The nanobody covered a patch of strand and flanking loops on a PemK/MazF family toxin from Acetobacteraceae, part of a type II toxin-antitoxin system. All the structures were computed, and every gain or loss in binding was a prediction, not a measurement.

Target: MRRGDIVLIADRGGGDYAGKPRPAVIVQSELFPETNSITLCLLTTHMSGAPLLRVAVEPGERSGLRNTSHIQIEKLTTIRRDRVAATIGRISTEESLALNRSLAVFLGFG

Starting nanobody, numbered sequentially: QVQLVESGGGLVQAEGSLRLSCLVSGDISSTAALGWYRQAPGKQREFVARIISSGITDYADSVRGRFTISKDNSKKTLYLQMGSLQPEDTAVYYCRLLDSRSYWGQGTQVTVSS

Predicted structure:
């Protein structure tokens, strides 16, 4: 697993068992492979009125996504590595650059 | 170091059945997804089915209920059982493995005659 991978994560949801794993983008650097957790941003197909919090990812063979999806910048989430059920693709170079810019703004790097 | 070899393609009559196999060799991640894609003449390659390590499957709407993806970890083989075949299922079928990088097999031809 490395930064830019698109993964499916197991949902530990409560009484509503939907059955489908949720997609996410790995944002953690591959320089830290020894951690038992991994940091990622969730993907969604739903649009938001906050465009700085959304980075579009194209569907297709590279991403493994069936529909246009958006990286949810504010859903920066750390989970156990064993909750990653599959790697299905990667973001593009352009999408990675947009992710970098949006994370920097969101995290207040100046 | 990862190789995918498809087999089992051929000519079949409409409403017939066919099982494709994909032998996976090399070192693969426990989180690698395995799948089938197909490309009909003059069309873009399209998703058919995918299976992840937990056994959860996903199918294109056009094949749901007719095709079944499965795997045998002891034989390192991915399968696609195709039933109720129609002429529009005619395509080259490709096995695919994702493991931070995408790997493709050479493809196997499936031809469904009317």
């Amino acid at each position: 697993m490395r930064r830019g991978d698109i993964v499916l994560i197991a949902d530990r949801g409560g009484g509503d068992y939907a059955g489908k794993p949720r997609p996410a983008v790995i944002v953690q650097s591959e320089l830290f492979p020894e951690t038992n957790s991994i940091t990622l941003c969730l993907l969604t197909t739903h649009m938001s009125g906050a465009p700085l919090l959304r980075v579009a990812v194209e569907p297709g063979e590279r991403s493994g996504l069936r529909n246009t999806s958006h990286i949810q910048i504010e859903k920066l989430t750390t989970i156990r590595r064993d909750r990653v059920a599959a790697t299905i693709g990667r973001i593009s170079t352009e999408e990675s650059l947009a992710l970098n810019r949006s994370l920097a703004v969101f995290l207040g790097f100046g | 170091q990862v190789q995918l070899v498809e087999s089992g393609g051929g000519l079949v009559q409409a409403e017939g059945s066919l099982r494709l196999s994909c032998l996976v060799s090399g070192d693969i991640s426990s989180t690698a997804a395995l799948g089938w894609y197909r490309q009909a003449p003059g069309k873009q390659r399209e998703f058919v089915a995918r299976i992840i390590s937990s056994g959860i499957t996903d199918y294109a709407d056009s094949v749901r209920g007719r095709f079944t993806i499965s795997k045998d970890n002891s034989k390192k083989t991915l399968y696609l059982q195709m039933g109720s075949l129609q002429p529009e299922d005619t395509a080259v079928y490709y096995c695919r493995l994702l493991d931070s990088r995408s790997y493709w097999g050479q493809g196997t031809q499936v031809t469904v005659s009317s």

At the outset, the binder's T31, R50, I52 and L98 lay along the target's A86 to I88. Its R45, R96 and W104 gathered around the target's E61, while F47, D58 and Y59 met the target's R66. Each variant was made from the parent, the best design up to that point.

The first variant, S to F at position 53 with D to N at 58, was predicted to lose much of its affinity. It could not be placed reliably on the target. In CDR2, S53 had grazed the target's A85, and D58 had formed a salt bridge with R66, which a neutral amide could not reproduce.

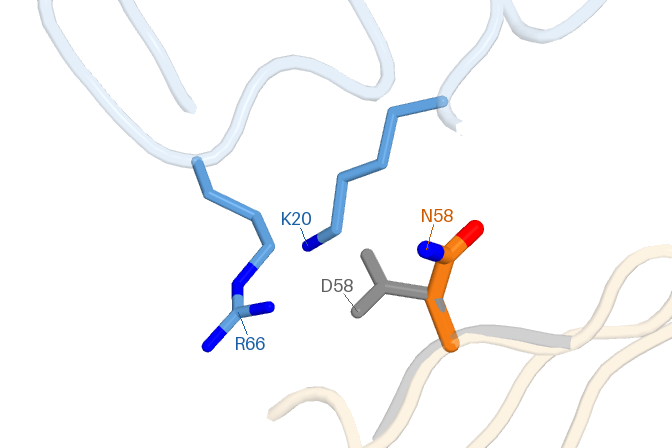
D to N at 58, laid onto the parent's pose near target K20 and R66, with the old side chain gray, the new orange and the target blue. These views use one predicted model apiece and draw its polar contacts as dashes; the discussion ignores those that don't recur across predictions.

Relative to the parent, S to D at 53 with R to G at 96 made a far poorer predicted binder, with no dependable pose. R96, in CDR3, had rested against the target's E61 and hydrogen-bonded to its backbone. Glycine removed that side chain and probably loosened the loop.

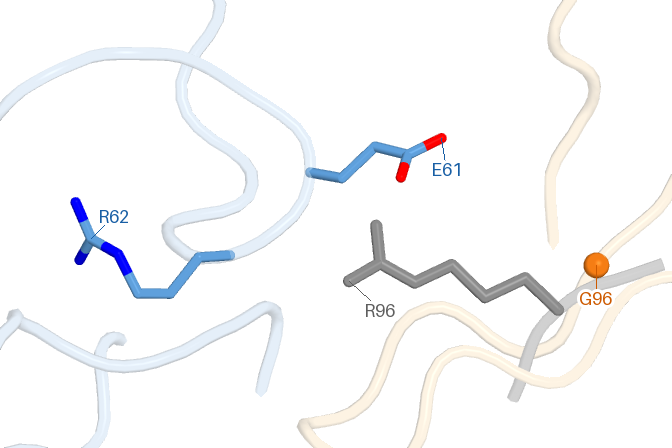
R to G at 96, with target E61 and R62.

The computed verdict on S to Y at 53 with L to K at 98 was sharply reduced binding. The model settled on no clear complex. L98, in CDR3, had lain against the target's I88, a greasy neighbour that would offer a charged lysine little.

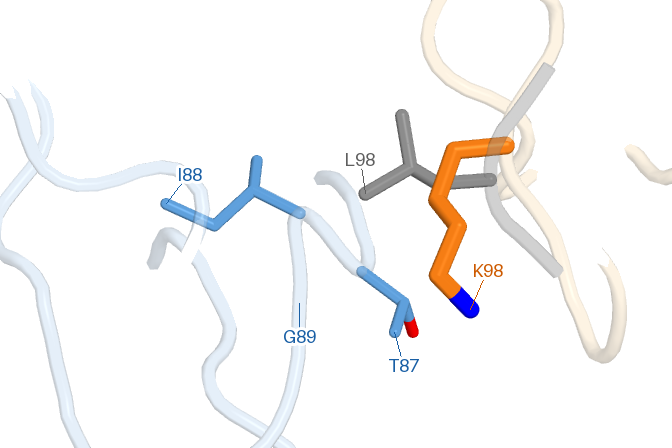
L to K at 98, with target T87, I88 and G89.

Against the target, T to Y at 31 with L to Y at 98 made for a much worse predicted binder, its placement uncertain. Besides replacing the leucine beside the target's I88, this enlarged T31 in CDR1, which had touched A86 and paired backbones with T87. A ring may not have fitted so close to the strand.

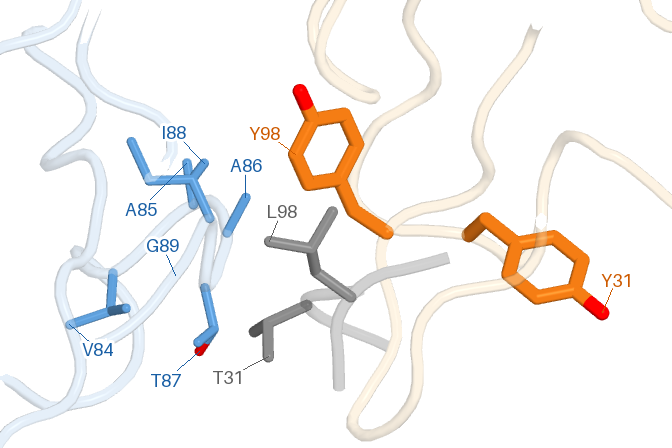
T to Y at 31 and L to Y at 98, with target V84 through G89.

The variant with A to P at 33 and S to N at 53 was expected to lose affinity heavily. No convincing pose emerged. Both original residues had only brushed the target's A85 to I88 stretch, so lost contacts explained little, though proline may have distorted CDR1.

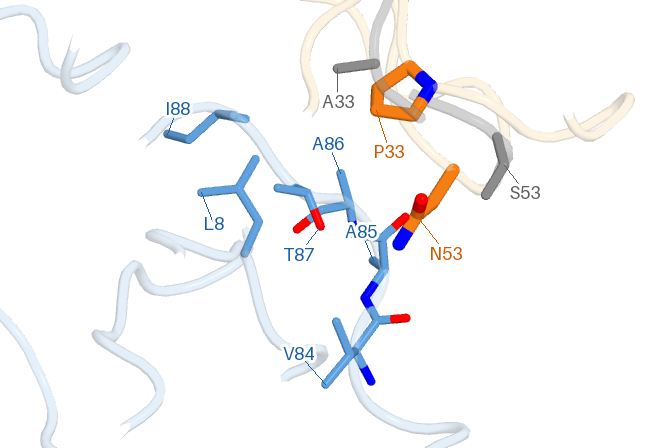
A to P at 33 and S to N at 53, laid onto the parent's pose near target V84 through I88.

Compared with the parent, I to V at 56 with D to E at 58 gave a far weaker binder in the prediction, and no trustworthy complex. I56, in CDR2, had leaned on the target's P21. Valine shortened it, while glutamate kept the charge facing R66 but lengthened its reach, so geometry may have mattered as well as chemistry.

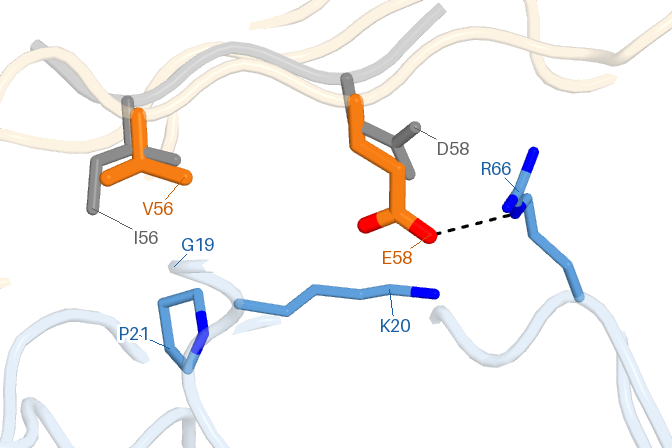
I to V at 56 and D to E at 58, with target K20, P21 and R66.

For A to I at 33 with I to A at 52, the predicted verdict was greatly reduced binding. The docking was again uncertain. I52, in CDR2, had covered the target's A86, and extra bulk at nearby 33 apparently could not make up for trimming it.

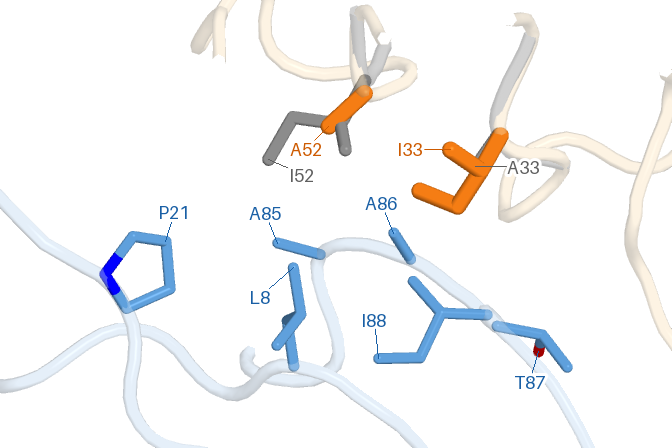
A to I at 33 and I to A at 52, laid onto the parent's pose near target L8 and A85 through I88.

I to Y at 52 with R to K at 96 made for a much worse modelled binder, which found no secure placement. Tyrosine may have crowded the target's A86, where isoleucine had sat. Lysine preserved the positive charge near E61, but that did not save the pair.

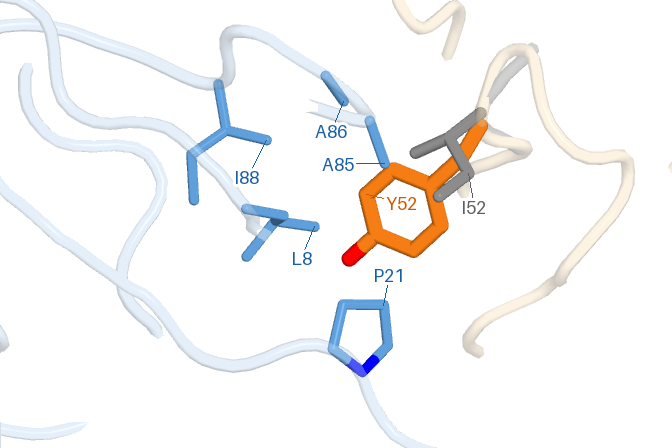
I to Y at 52, laid onto the parent's pose near target L8, P21, A86 and I88.

The variant with Y to F at 59 and L to F at 98 was predicted to gain affinity, and became the parent. Position 59, in CDR2, kept its backbone hydrogen bond to the target's R66. Where leucine had met only I88, F98 spread across T87, I88 and G89, suggesting that a flat ring suited this strand. The binder's A33 also closed on I88, and its Y37 and R45 on E61.

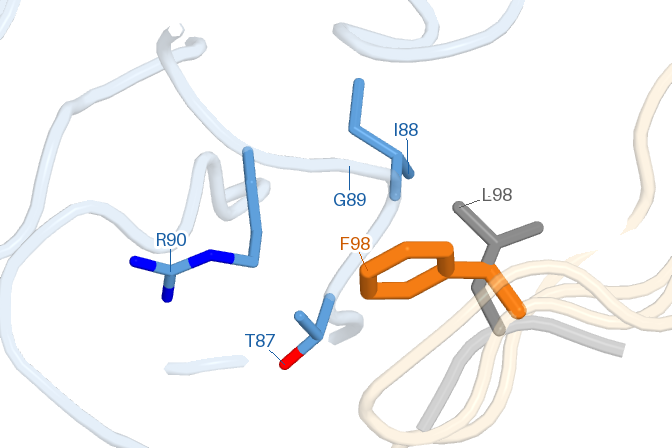
L to F at 98, with target T87 through R90.

Relative to this parent, I to L at 56 with S to T at 100 made a far poorer predicted binder. Leucine still met the target's P21. Position 100, in CDR3, had skimmed the target's R2 and R90 and now skimmed only R90, while the binder's A33 left I88. These small shifts hardly explained so large a drop.

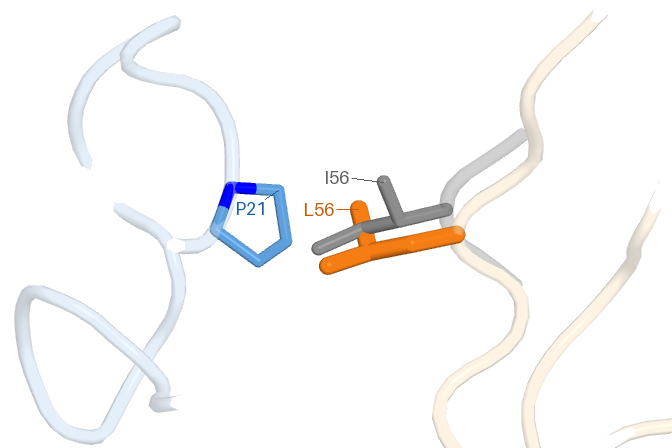
I to L at 56, with target P21.

The computed verdict on I to Y at 56 with F to T at 59 was improved binding, and both substitutions were carried forward. Y56 reached the target's K20 as well as P21, and an aromatic face plausibly suited both the proline ring and the lysine's aliphatic stem. T59 held the same backbone bond to R66, which needed no ring.

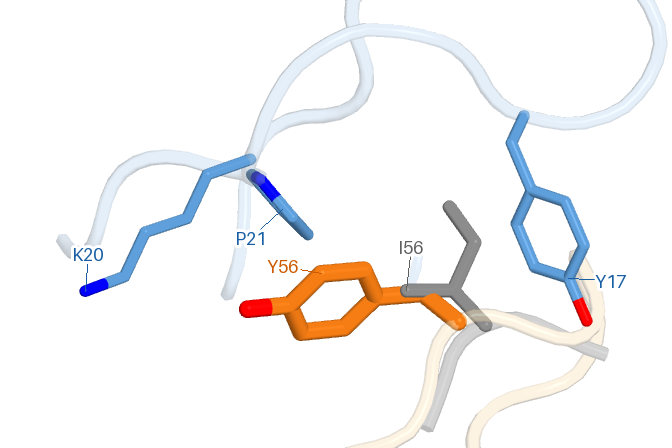
I to Y at 56, with target Y17, K20 and P21.

Against the target, G to S at 55 with F to Y at 98 made for a worse predicted binder. Serine gave a previously idle CDR2 position a hydrogen bond to the backbone of the target's Y17, and Y98 kept the contacts of phenylalanine. However, the binder's I52 slid from A86 to P21, and its S53 lost a bond to the A85 backbone, perhaps because CDR2 had shifted.

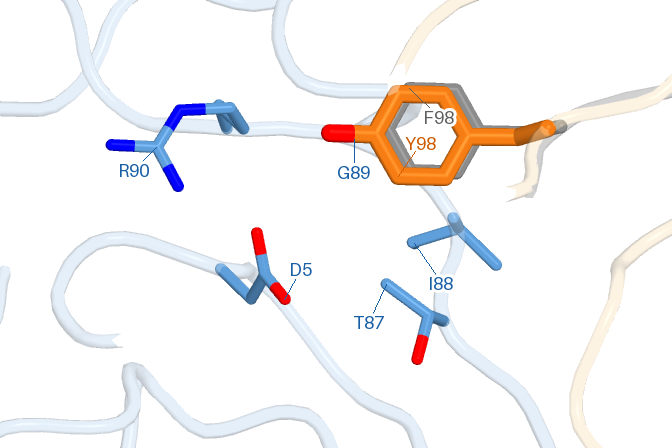
F to Y at 98, with target D5 and T87 through R90.

The variant with S to Y at 53 and D to Y at 58 was expected to lose affinity. Y53 gave up serine's bond to the target's A85 and found no steady partner. Y58 turned from R66 to L8, K20 and the P21 backbone. The binder's Y56 gained a bond to the A18 backbone, while its I52 left L8. The new contacts seemingly did not repay the losses, the salt bridge among them.

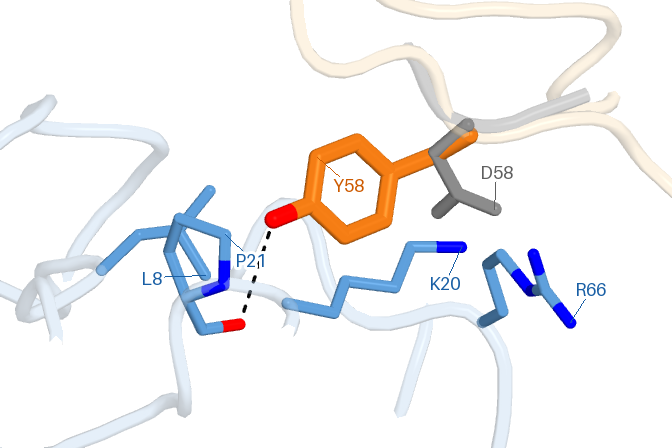
D to Y at 58, with target L8, K20, P21 and R66.

Next to the parent, T to S at 31 with I to F at 52 was a far poorer binder by prediction. Threonine had nestled against the target's V84 to A86 and paired backbones with T87, whereas serine only grazed the strand. F52 still met L8 and A86, but the binder's F98 lost T87 and G89, and its R96 lost a bond to I88, as though the strand had eased away.

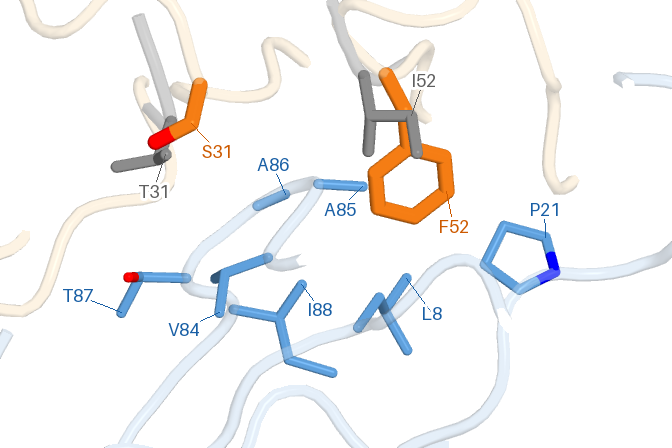
T to S at 31 and I to F at 52, with target L8, P21 and V84 through I88.

On I to L at 52 with Y to D at 56, the predicted verdict was steeply reduced binding. Leucine kept the target's L8 but traded A86 for P21 and A85, and the binder's S53 paired backbones with A85. Aspartate held neither K20 nor P21, suggesting that this spot favored nonpolar surface over an opposite charge.

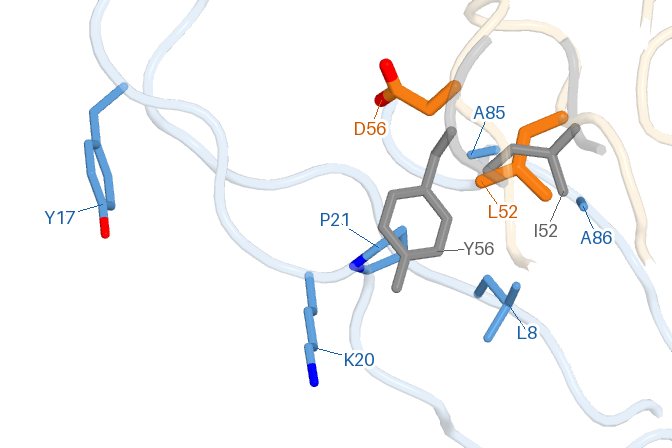
I to L at 52 and Y to D at 56, with target L8, K20, P21, A85 and A86.

T to D at 31 with Y to R at 56 made for a much worse computed binder. D31 kept the backbone pairing and added a hydrogen bond to the target's T87, but let go of V84 and A85. R56 kept P21 and bonded to the G19 backbone but lost K20, whose charge may have repelled it. The binder's I52 also left L8.

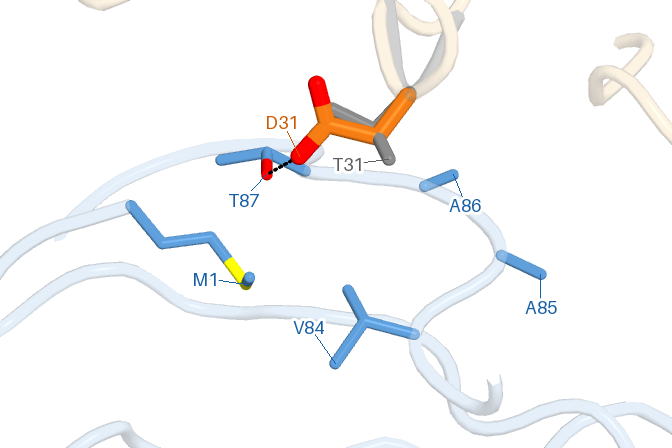
T to D at 31, with target M1 and V84 through T87.

The variant with D to N at 58 and F to W at 98 was predicted to lose a great deal of affinity, and its pose was unresolved. Asparagine again removed the charge facing the target's R66, and tryptophan may have been too large for the T87 to G89 surface. Either could have been responsible.

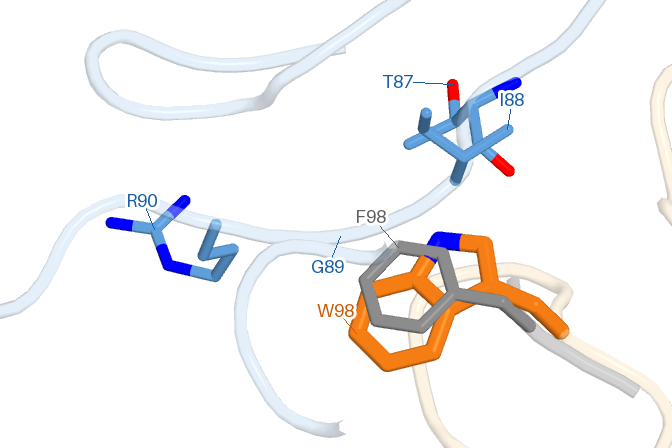
F to W at 98, with target T87 through R90.

Relative to the parent, Y to I at 56 with F to L at 98 made a poorer predicted binder. Restoring these starting residues cost contact with the target's K20 and G89, and the binder's T31, R45 and I52 loosened from A86, E61 and L8, respectively. With T59 retained, this supported the value of the two rings as a pair.

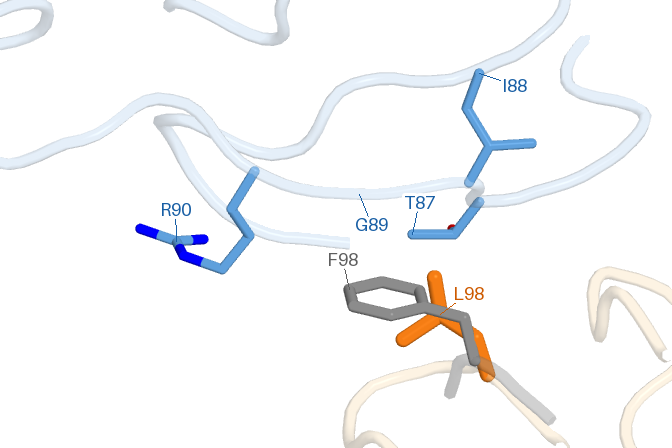
F to L at 98, with target T87 through R90.

The computed verdict on R to Q at 96 with F to H at 98 was improved binding, and the variant became the parent. Glutamine made no steady contact, surrendering arginine's bonds to the target's E61 and I88 backbones, and the binder's S53 lost its bond to A85. H98 still covered T87 to G89 and added a hydrogen bond to the G89 backbone. A ring that could also bond was the likeliest benefit, though neither substitution was tested alone.

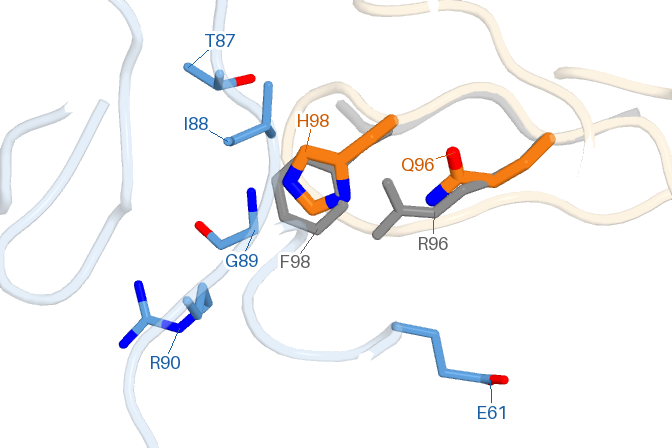
R to Q at 96 and F to H at 98, with target E61 and T87 through R90.

That variant was the best overall, with a confidently modelled interface and far better predicted binding than the start. It differed from the start by Y56, T59, Q96 and H98.

Final nanobody: QVQLVESGGGLVQAEGSLRLSCLVSGDISSTAALGWYRQAPGKQREFVARIISSGYTDTADSVRGRFTISKDNSKKTLYLQMGSLQPEDTAVYYCQLHDSRSYWGQGTQVTVSS

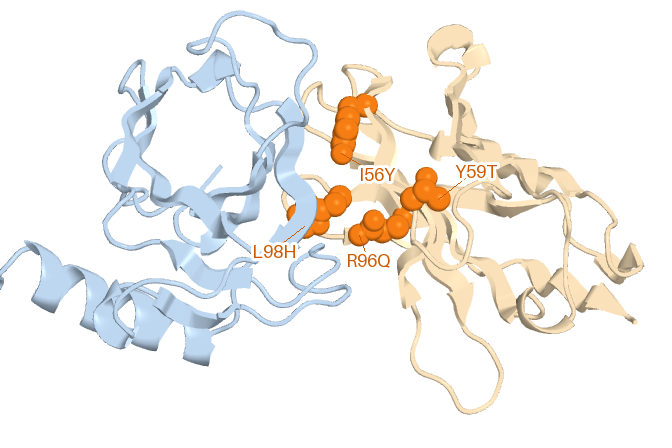
The final complex, with the target pale blue, the binder pale orange and the substituted side chains as orange spheres.

Taken together, the predictions favored a binder fitted closely to the target's A86 to G89 strand. That meant threonine at 31 pairing backbones with T87, isoleucine at 52 against L8 and A86, R50 against I88, and a modest ring at 98, best of all a histidine bonding to G89. Tyrosine at 56 suited the target's K20 and P21. The target's R66 was held by the binder's acidic D58 and D61, by F47, and by the backbone at 59, where a ring was unnecessary. The target's E61 sat among Y37, R45 and W104, and no arginine was required at 96.

Since substitutions always came in pairs, the cautions were inferences. The predictions disfavored replacing T31, A33, I52, S53 or D58, putting a charge or a smaller aliphatic residue at 56, and placing lysine, tyrosine or tryptophan at 98. They also argued against accepting a new hydrogen bond at the cost of close packing along the strand.